# Fitting a minibinder to a response regulator receiver

This site on a response regulator receiver from Actinomycetota posed a mixed chemical problem: covering a patch of leucine, isoleucine and valine side chains while accommodating the charged loops and exposed backbone beside it. All structures and binding effects here came from computation, and none was measured.

Target sequence: MTTVLLVDDHELIRSGLAAVIDLEDDLTVVGTAATVAAGLAAIAQLAPDVVVADLQLPDGTGLDIARAVRGENDSTGLVVLTMHSGDDQIFAAMEAGASGFVGKEAPAQEVVRTIRHAAVSPRSFVCSGLAEAMVRRVGAGTARLSDREHDVLLLLAEGLGTAAIAERLFMSESTAKSHLGHIYQKLGAANRAQALVTAMRIGLLSSVQPGT

Starting binder: RSEFEAFLEVLERAPGGISDEERERLRRAYEDPEEEPDISREELVRRVRRAARGGGWMIASALAYLALRLPRPRALRVLSAYEEIYAARPSRR

The predicted pose of the binder on its target:
Amino acid sequence: MTTVLLVDDHELIRSGLAAVIDLEDDLTVVGTAATVAAGLAAIAQLAPDVVVADLQLPDGTGLDIARAVRGENDSTGLVVLTMHSGDDQIFAAMEAGASGFVGKEAPAQEVVRTIRHAAVSPRSFVCSGLAEAMVRRVGAGTARLSDREHDVLLLLAEGLGTAAIAERLFMSESTAKSHLGHIYQKLGAANRAQALVTAMRIGLLSSVQPGT
Amino acid sequence: RSEFEAFLEVLERAPGGISDEERERLRRAYEDPEEEPDISREELVRRVRRAARGGGWMIASALAYLALRLPRPRALRVLSAYEEIYAARPSRR
């Protein structure tokens, strides 16, 4: 029997979601709380196997609960729910040590599956759409690559050095170096080889075979 | 504020929301004096799971809340109206 604590400030959601969870023979809701402070007190009192916390609470966030619990133990499952979804919130939940993240459009069975996962593997983060969010995060670097930076990247892939790039693009060497610095920063790369591999992996460059 | 009004507020916040026409259909089902066949509480909650199919955990929570709080015939009428509304929707967000 997996014990669950719900932390959500909306009474209808607390009551209704508890009923949905209690339909499962292996799950039981042992308590509810409406705030971060009450949630942390209930965790200490009830020692639930899994805590399901809404992201937005009157006195903080469900991430504050996740950070506080994870700072003291790794065995409690932590599931973050949200009525609002965004990539930054997914990453913040993962970094806070959550076991799972369930967004506003997820079916009720995903909540149940995520609770079960959190009970068994509390330190392993799961989230529907995580791969897509990671692709978008890398693609944001693409959205920030200017047309000039892309031109510089293409010439870098041809093997040109900074001076040759500057000459080819009719810019100063200092301007070319500035573009290279921004490219490396956006790609998280320490050197040319790393930048080119990253650019190919995320689709900014085709394979090393330029069109013939 | 009544349990039904709280239910409507959740539906309005859930993905896709509800239209004025959909709200009125749910209200009409809620206010209908006609009695329904007897149904156990357990069967009513199982129907909530079915009715919430394709919705989200917010919808499932709201329907479960009603199933626990309303007289069973009234809860069933609202669930049935919700199922008709959902089946009639042309898109999924």
């Amino acid at each position: 029997m997996t014990t669950v604590l719900l932390v959500d400030d909306h009474e209808l959601i607390r009551s209704g979601l508890a009923a949905v969870i209690d339909l499962e023979d292996d799950l039981t809701v042992v308590g509810t709380a409406a705030t971060v402070a009450a949630g942390l007190a209930a965790i200490a009192q009830l020692a639930p196997d899994v805590v399901v916390a809404d992201l937005q609470l009157p006195d903080g966030t469900g991430l504050d609960i996740a950070r506080a619990v994870r700072g003291e133990n790794d065995s409690t499952g932590l599931v973050v729910l949200t009525m609002h979804s965004g990539d930054d919130q997914i990453f913040a939940a993962m970094e806070a040590g959550a076991s799972g993240f369930v967004g506003k459009e997820a079916p009720a069975q995903e909540v149940v599956r995520t609770i079960r996962h959190a009970a068994v593997s509390p330190r392993s983060f799961v989230c529907s759409g995580l791969a897509e969010a990671m692709v978008r995060r890398v693609g944001a670097g693409t959205a920030r690559l200017s047309d000039r930076e892309h031109d510089v990247l293409l010439l870098l892939a041809e093997g040109l050095g900074t001076a040759a790039i500057a000459e080819r693009l009719f810019m100063s060497e200092s301007t070319a170096k500035s573009h290279l610095g921004h490219i490396y920063q956006k790609l998280g790369a320490a050197n040319r080889a790393q930048a080119l591999v990253t650019a190919m992996r995320i689709g900014l460059l085709s394979s090393v075979q330029p069109g013939t | 504020r009544s349990e039904f009004e709280a239910f409507l507020e959740v539906l309005e916040r859930a993905p896709g929301g509800i239209s004025d026409e959909e709200r009125e259909r749910l209200r009409r089902a809620y206010e209908d004096p006609e009695e329904e066949p007897d149904i156990s509480r357990e069967e009513l909650v199982r129907r909530v799971r079915r009715a919430a199919r394709g919705g989200g955990w917010m919808i499932a929570s709201a329907l479960a809340y009603l199933a626990l709080r309303l007289p069973r015939p009234r809860a069933l009428r609202v669930l049935s109206a919700y199922e008709e509304i959902y089946a009639a929707r042309p898109s999924r967000r």

In the starting model, the binder's fourth helix supplied most of the interface, flanked by its first and third helices. Each mutant was made from and compared with the template, meaning the best design at that point.

## The fourth helix and its third-helix flank

With W57H and Y65V, the complex was predicted to be far looser than with the template. Binder Trp57 had nestled among target residues including Leu81, Met83 and Val111 and hydrogen-bonded to the Gly103 backbone, while binder Tyr65 had covered target Leu12 and Ser15. The mutant could not be placed reliably. Both smaller side chains probably gave up nonpolar coverage, but their effects could not be separated.

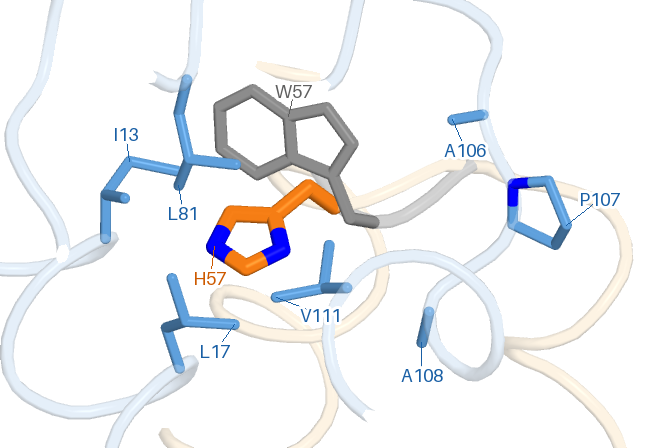
W57H laid onto the template's pose, with the old side chain gray, the new one orange and target residues, including Leu81, Ala106 and Val111, blue. These views use one predicted model apiece and draw its polar contacts as dashes; the text follows the consensus of the predictions, so the two can differ.

Carrying R49L and Y65L, the binder formed a much weaker predicted interaction. Binder Arg49 had rested on target Leu23 and formed a salt bridge with Glu24. Leucine could supply neither that charge nor the ring at position 65, though without a trustworthy modelled complex the cause stayed open.

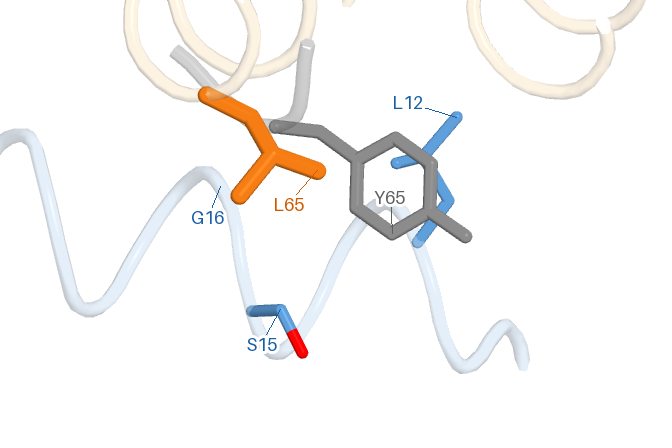
Y65L beside target Leu12, Ser15 and Gly16.

When Y65F and L66I were made, predicted binding went up, and this mutant became the template. Binder Phe65 kept a ring against target Leu12, although the Ser15 contact was absent from this model. Position 66 had no persistent contact before or after. The tyrosine hydroxyl thus looked dispensable, but the contacts did not explain the gain.

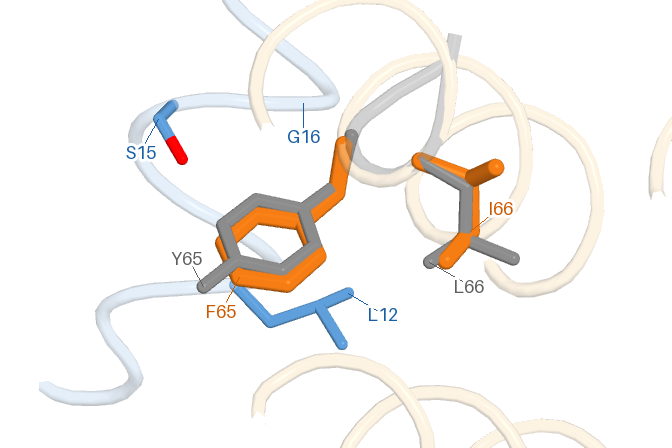
Y65F and L66I with target Leu12, Ser15 and Gly16.

The mutant with A52L and G54Y was expected to associate more readily than the template, and both substitutions were kept. On the binder's third helix, Leu52 reached target Val20, which alanine had not, while Tyr54 in the following loop found no lasting partner. The added nonpolar packing plausibly helped. The gain came despite lost contacts, including the salt bridge from binder Arg49 to target Glu24.

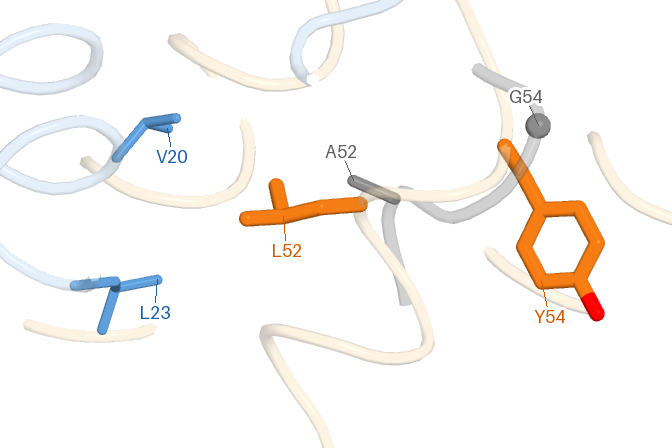
A52L and G54Y with target Val20 and Leu23.

In the predictions, A64E with F65K appeared to compromise binding severely. Binder Ala64 had sat against target Gly16, and binder Phe65 against Leu12 and, in this template, Ser15. No dependable arrangement emerged for the mutant. Burying two charges against this uncharged surface would probably cost them their water with little in return.

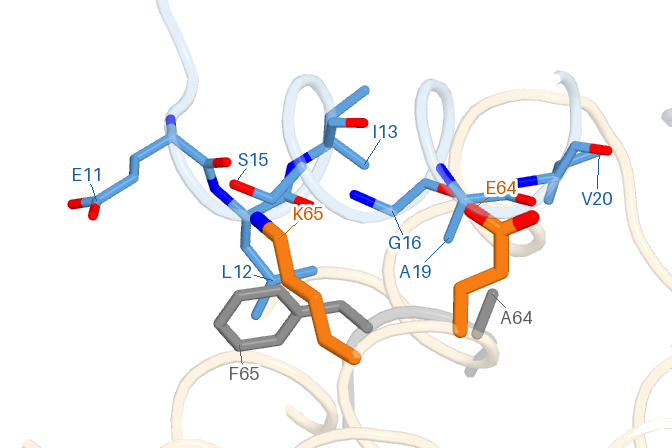
A64E and F65K laid onto the template's pose, near target Leu12, Ser15, Gly16 and Ala19.

## The first helix and the interface margins

Versus the template, the V10Y and P15H mutant was predicted to bind far worse. On the binder's first helix, Val10 had touched target Ile13, and tyrosine extended that to Leu12 and Met83. In the binder's adjoining loop, histidine lost the packing of Pro15 against target Lys104 and Glu105. Either that loss or the tyrosine's bulk could have been responsible.

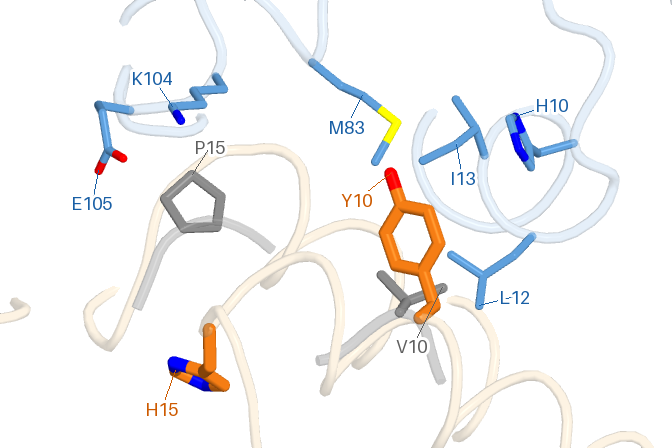
V10Y and P15H with target Leu12, Ile13, Met83, Lys104 and Glu105.

The complex bearing V10K and V45S was computed to be much looser. Lysine put a charge where binder Val10 had met target Ile13, whereas binder Val45 had only grazed target Leu23. That made the lysine the likelier culprit, although the mutant's position was too uncertain to check.

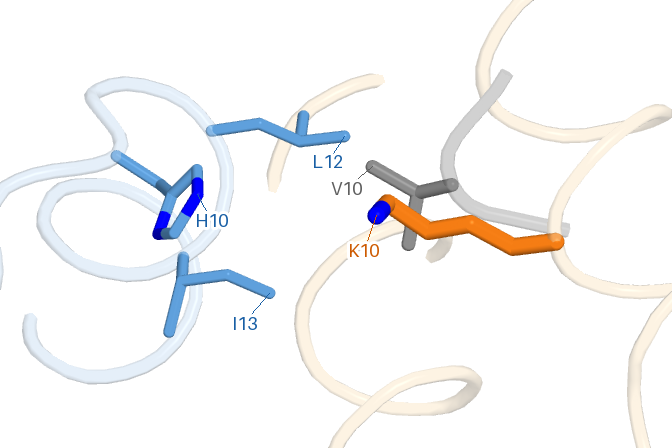
V10K near target His10, Leu12 and Ile13.

With R13K and A60S, the binder's modelled interaction roughly matched that of the template, which was retained. Neither arginine nor lysine at binder position 13 held a stable contact in this comparison. Binder Ala60 had brushed target Val20 and Ala108, and serine brushed only Ala108. These conservative changes at lightly engaged positions seemed tolerated.

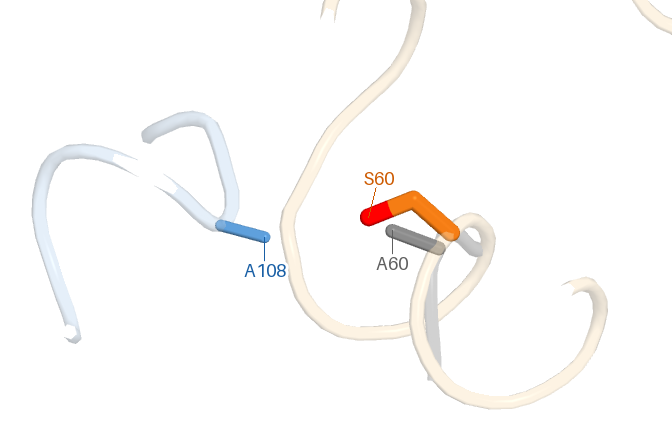
A60S beside target Ala108.

Making I59E and R69V raised predicted binding and gave a new template. Neither fourth-helix position steadily touched the target before or after. Elsewhere, binder Arg13 regained a hydrogen bond to target His10, and binder Leu68 settled back on target Ala19. An indirect effect on how the helix sat was possible, but no direct contact explained it.

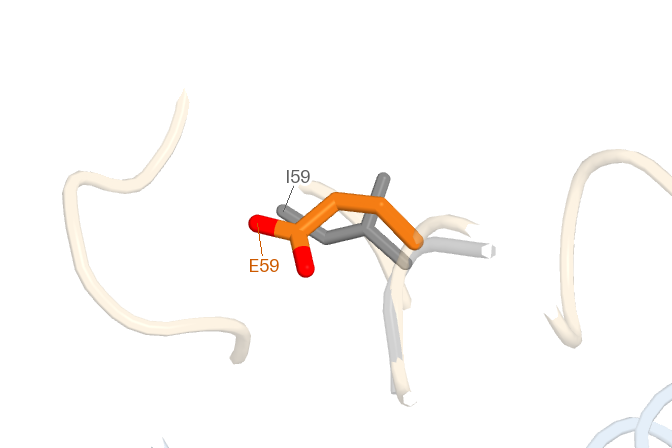
I59E, with no target residue close enough to be drawn.

## The face over the target's helix

The mutant with V10N and S61D was expected to associate far less readily. Binder Val10 had lain against target Leu12 and Ile13, and binder Ser61 had fitted among target Ile13, Gly16 and Leu17. No convincing complex was found. An amide on a greasy patch and a carboxylate in a tight nonpolar space were both plausible liabilities.

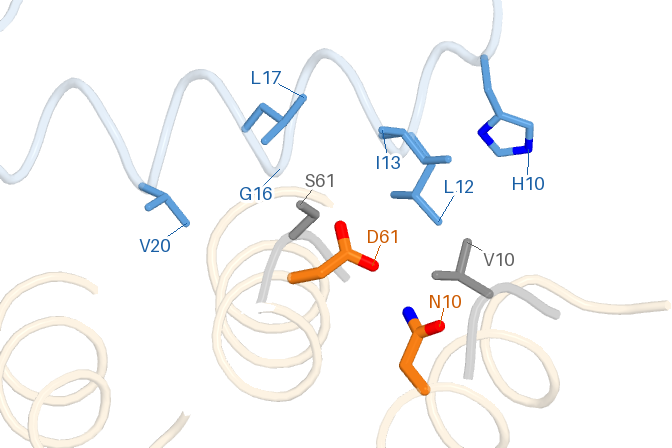
S61D and V10N with target Leu12, Ile13, Gly16 and Leu17.

A64L with F65M appeared to cut predicted binding sharply. Binder Ala64 had faced target Gly16, whereas leucine met Ala19, Val20 and Leu23, and binder Leu68 lost its hold on Ala19. Binder Met65 kept the ring's partners, target Leu12 and Ser15. Glycine lets a neighboring helix come very close, so leucine may have acted as a wedge, though losing the ring could also have mattered.

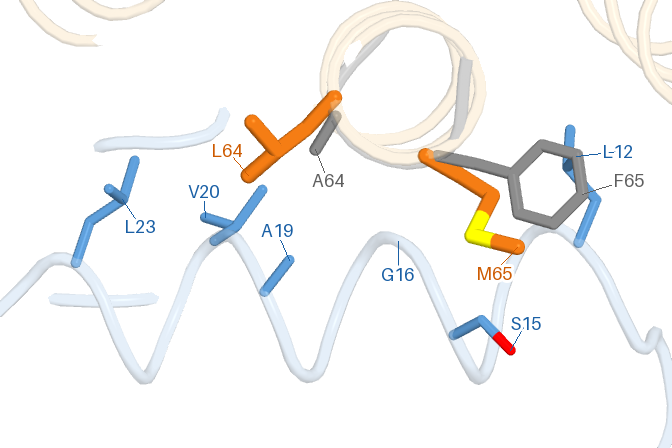
A64L and F65M with target Leu12, Ser15, Gly16, Ala19, Val20 and Leu23.

Compared with the template, the R49M and F65M mutant bound far worse in the model. Binder Arg49 had packed against target Leu23 and hydrogen-bonded to its backbone, a bond methionine's side chain could not make. The mutant had no well-defined placement. Every replacement of the ring at position 65 by a nonaromatic residue had accompanied a large drop, though always alongside another substitution.

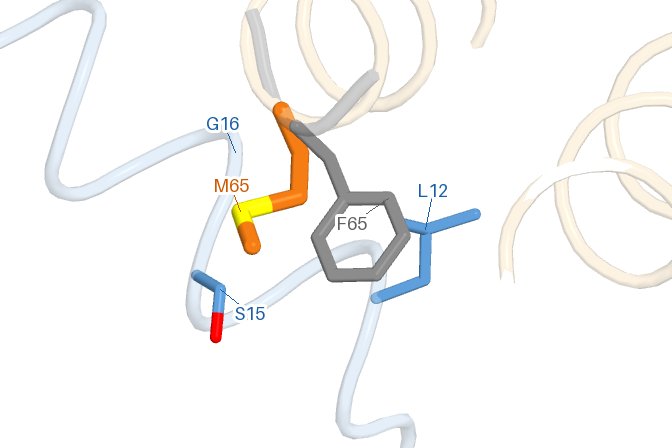
F65M near target Leu12, Ser15 and Gly16.

With A6D and F65Y, the complex was predicted to be about as tight as before, and the template stood. Binder position 6 skimmed target Leu12 as either residue, while binder Tyr65 kept the Leu12 contact without Ser15. Either ring seemed acceptable, a reason not to credit the earlier gain to Y65F alone.

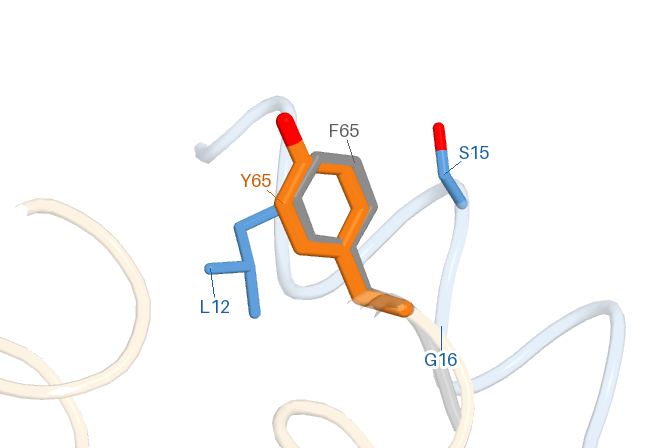
F65Y near target Leu12, Ser15 and Gly16.

## Beside the target's loops

Carrying A6D and A60E, the binder made a weaker predicted interaction. Binder Asp6 again only skimmed target Leu12. Binder Glu60 turned alanine's glancing contact with target Ala108 into packing and a hydrogen bond to its backbone. Since A6D had been tolerated in the previous pairing, suspicion fell on the glutamate, whose new bond may not have repaid the cost of partly burying a charge.

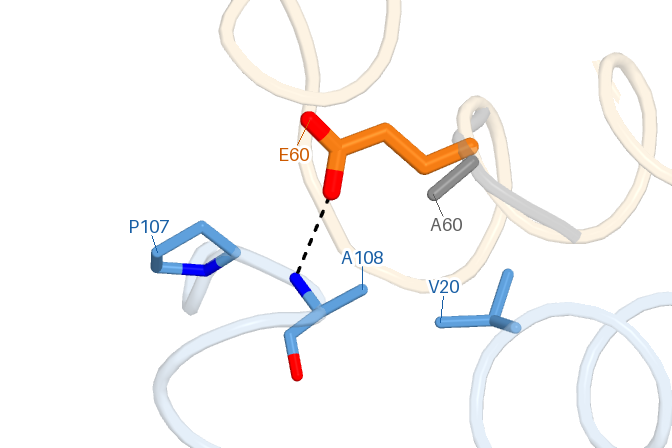
A60E with target Val20, Pro107 and Ala108.

When F7E and G56Y were introduced, computed binding fell steeply. Binder Phe7 had lightly touched target Leu12, and binder Gly56 had skirted the target from Glu105 to Ala108. The mutant could not be positioned with confidence, and such faint contacts explained little. Tyrosine may have crowded that loop, or glutamate may have unsettled the binder's own fold.

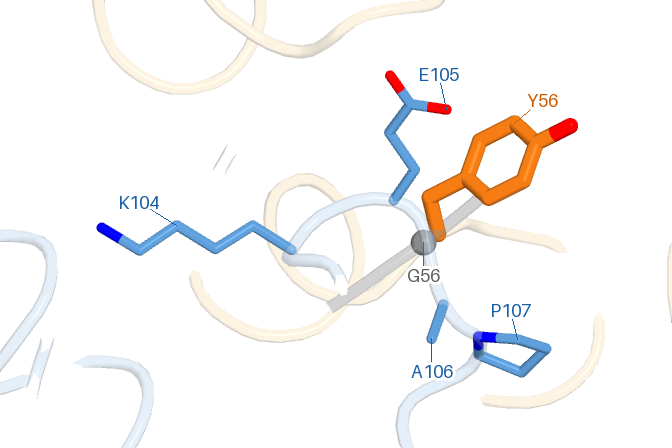
G56Y beside target Lys104, Glu105, Ala106 and Pro107.

Versus the template, the R13I and M58F mutant was predicted to bind about equally well and was not carried forward. Binder Ile13 gave up arginine's hydrogen bond to target His10 and only grazed Met83. Binder Phe58 kept methionine's contact with target Met83 and added target Ile13. The loss and gain may have cancelled, or both may have been small.

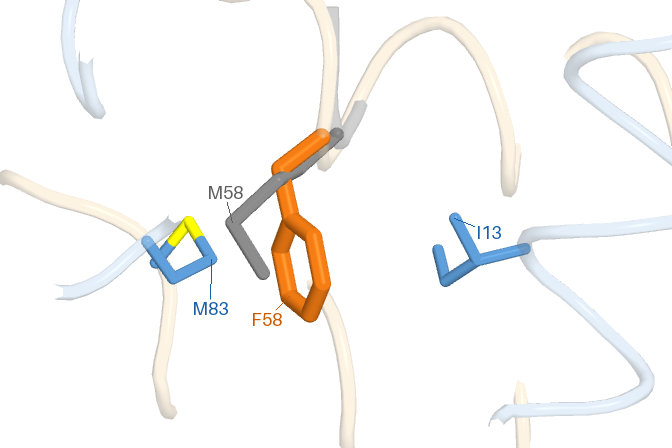
M58F with target Ile13 and Met83.

## The interface as a whole

The best design combined A52L, G54Y, I59E, Y65F, L66I and R69V. It was predicted to bind far better than the starting binder, with a confidently modelled interface.

Final binder: RSEFEAFLEVLERAPGGISDEERERLRRAYEDPEEEPDISREELVRRVRRALRYGGWMEASALAFIALVLPRPRALRVLSAYEEIYAARPSRR

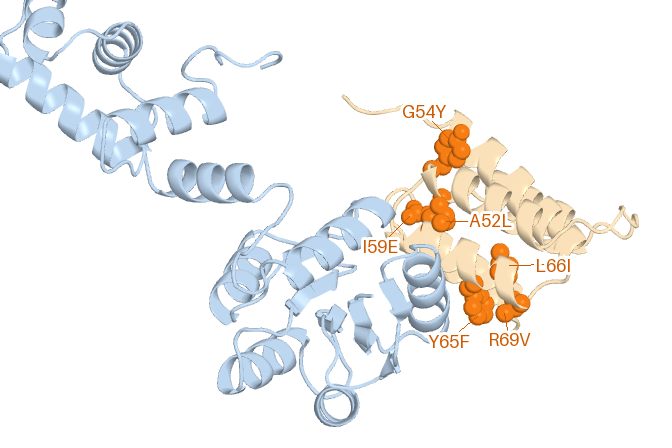
The final complex, with the target pale blue, the binder pale orange and side chains that differ from the start as orange spheres.

The predictions favored a fourth helix with small residues between two aromatic ones. Binder Trp57 lay against target Leu81, Ala106 and Val111 and bonded to the backbone of Gly103 and Ala106, while phenylalanine or tyrosine at binder position 65 covered target Leu12. Between them, binder Ser61 and Ala64 fitted closely over target Gly16.

Around that center, the favored design set nonpolar binder residues against the target: Val10 on Leu12 and Ile13, Pro15 on Lys104 and Glu105, Leu52 on Val20, Met58 on Met83, and Leu68 on Ala19. Binder Arg49 hydrogen-bonded to the target's Leu23 backbone, and binder Arg13, which looked more replaceable, to target His10.

Because substitutions came in pairs, preferences at single positions remained inferences. With that caution, the predictions favored keeping Trp57 and a ring at 65, avoiding bulk at binder positions 56 and 64, and keeping charge away from positions 10, 60, 61 and 64.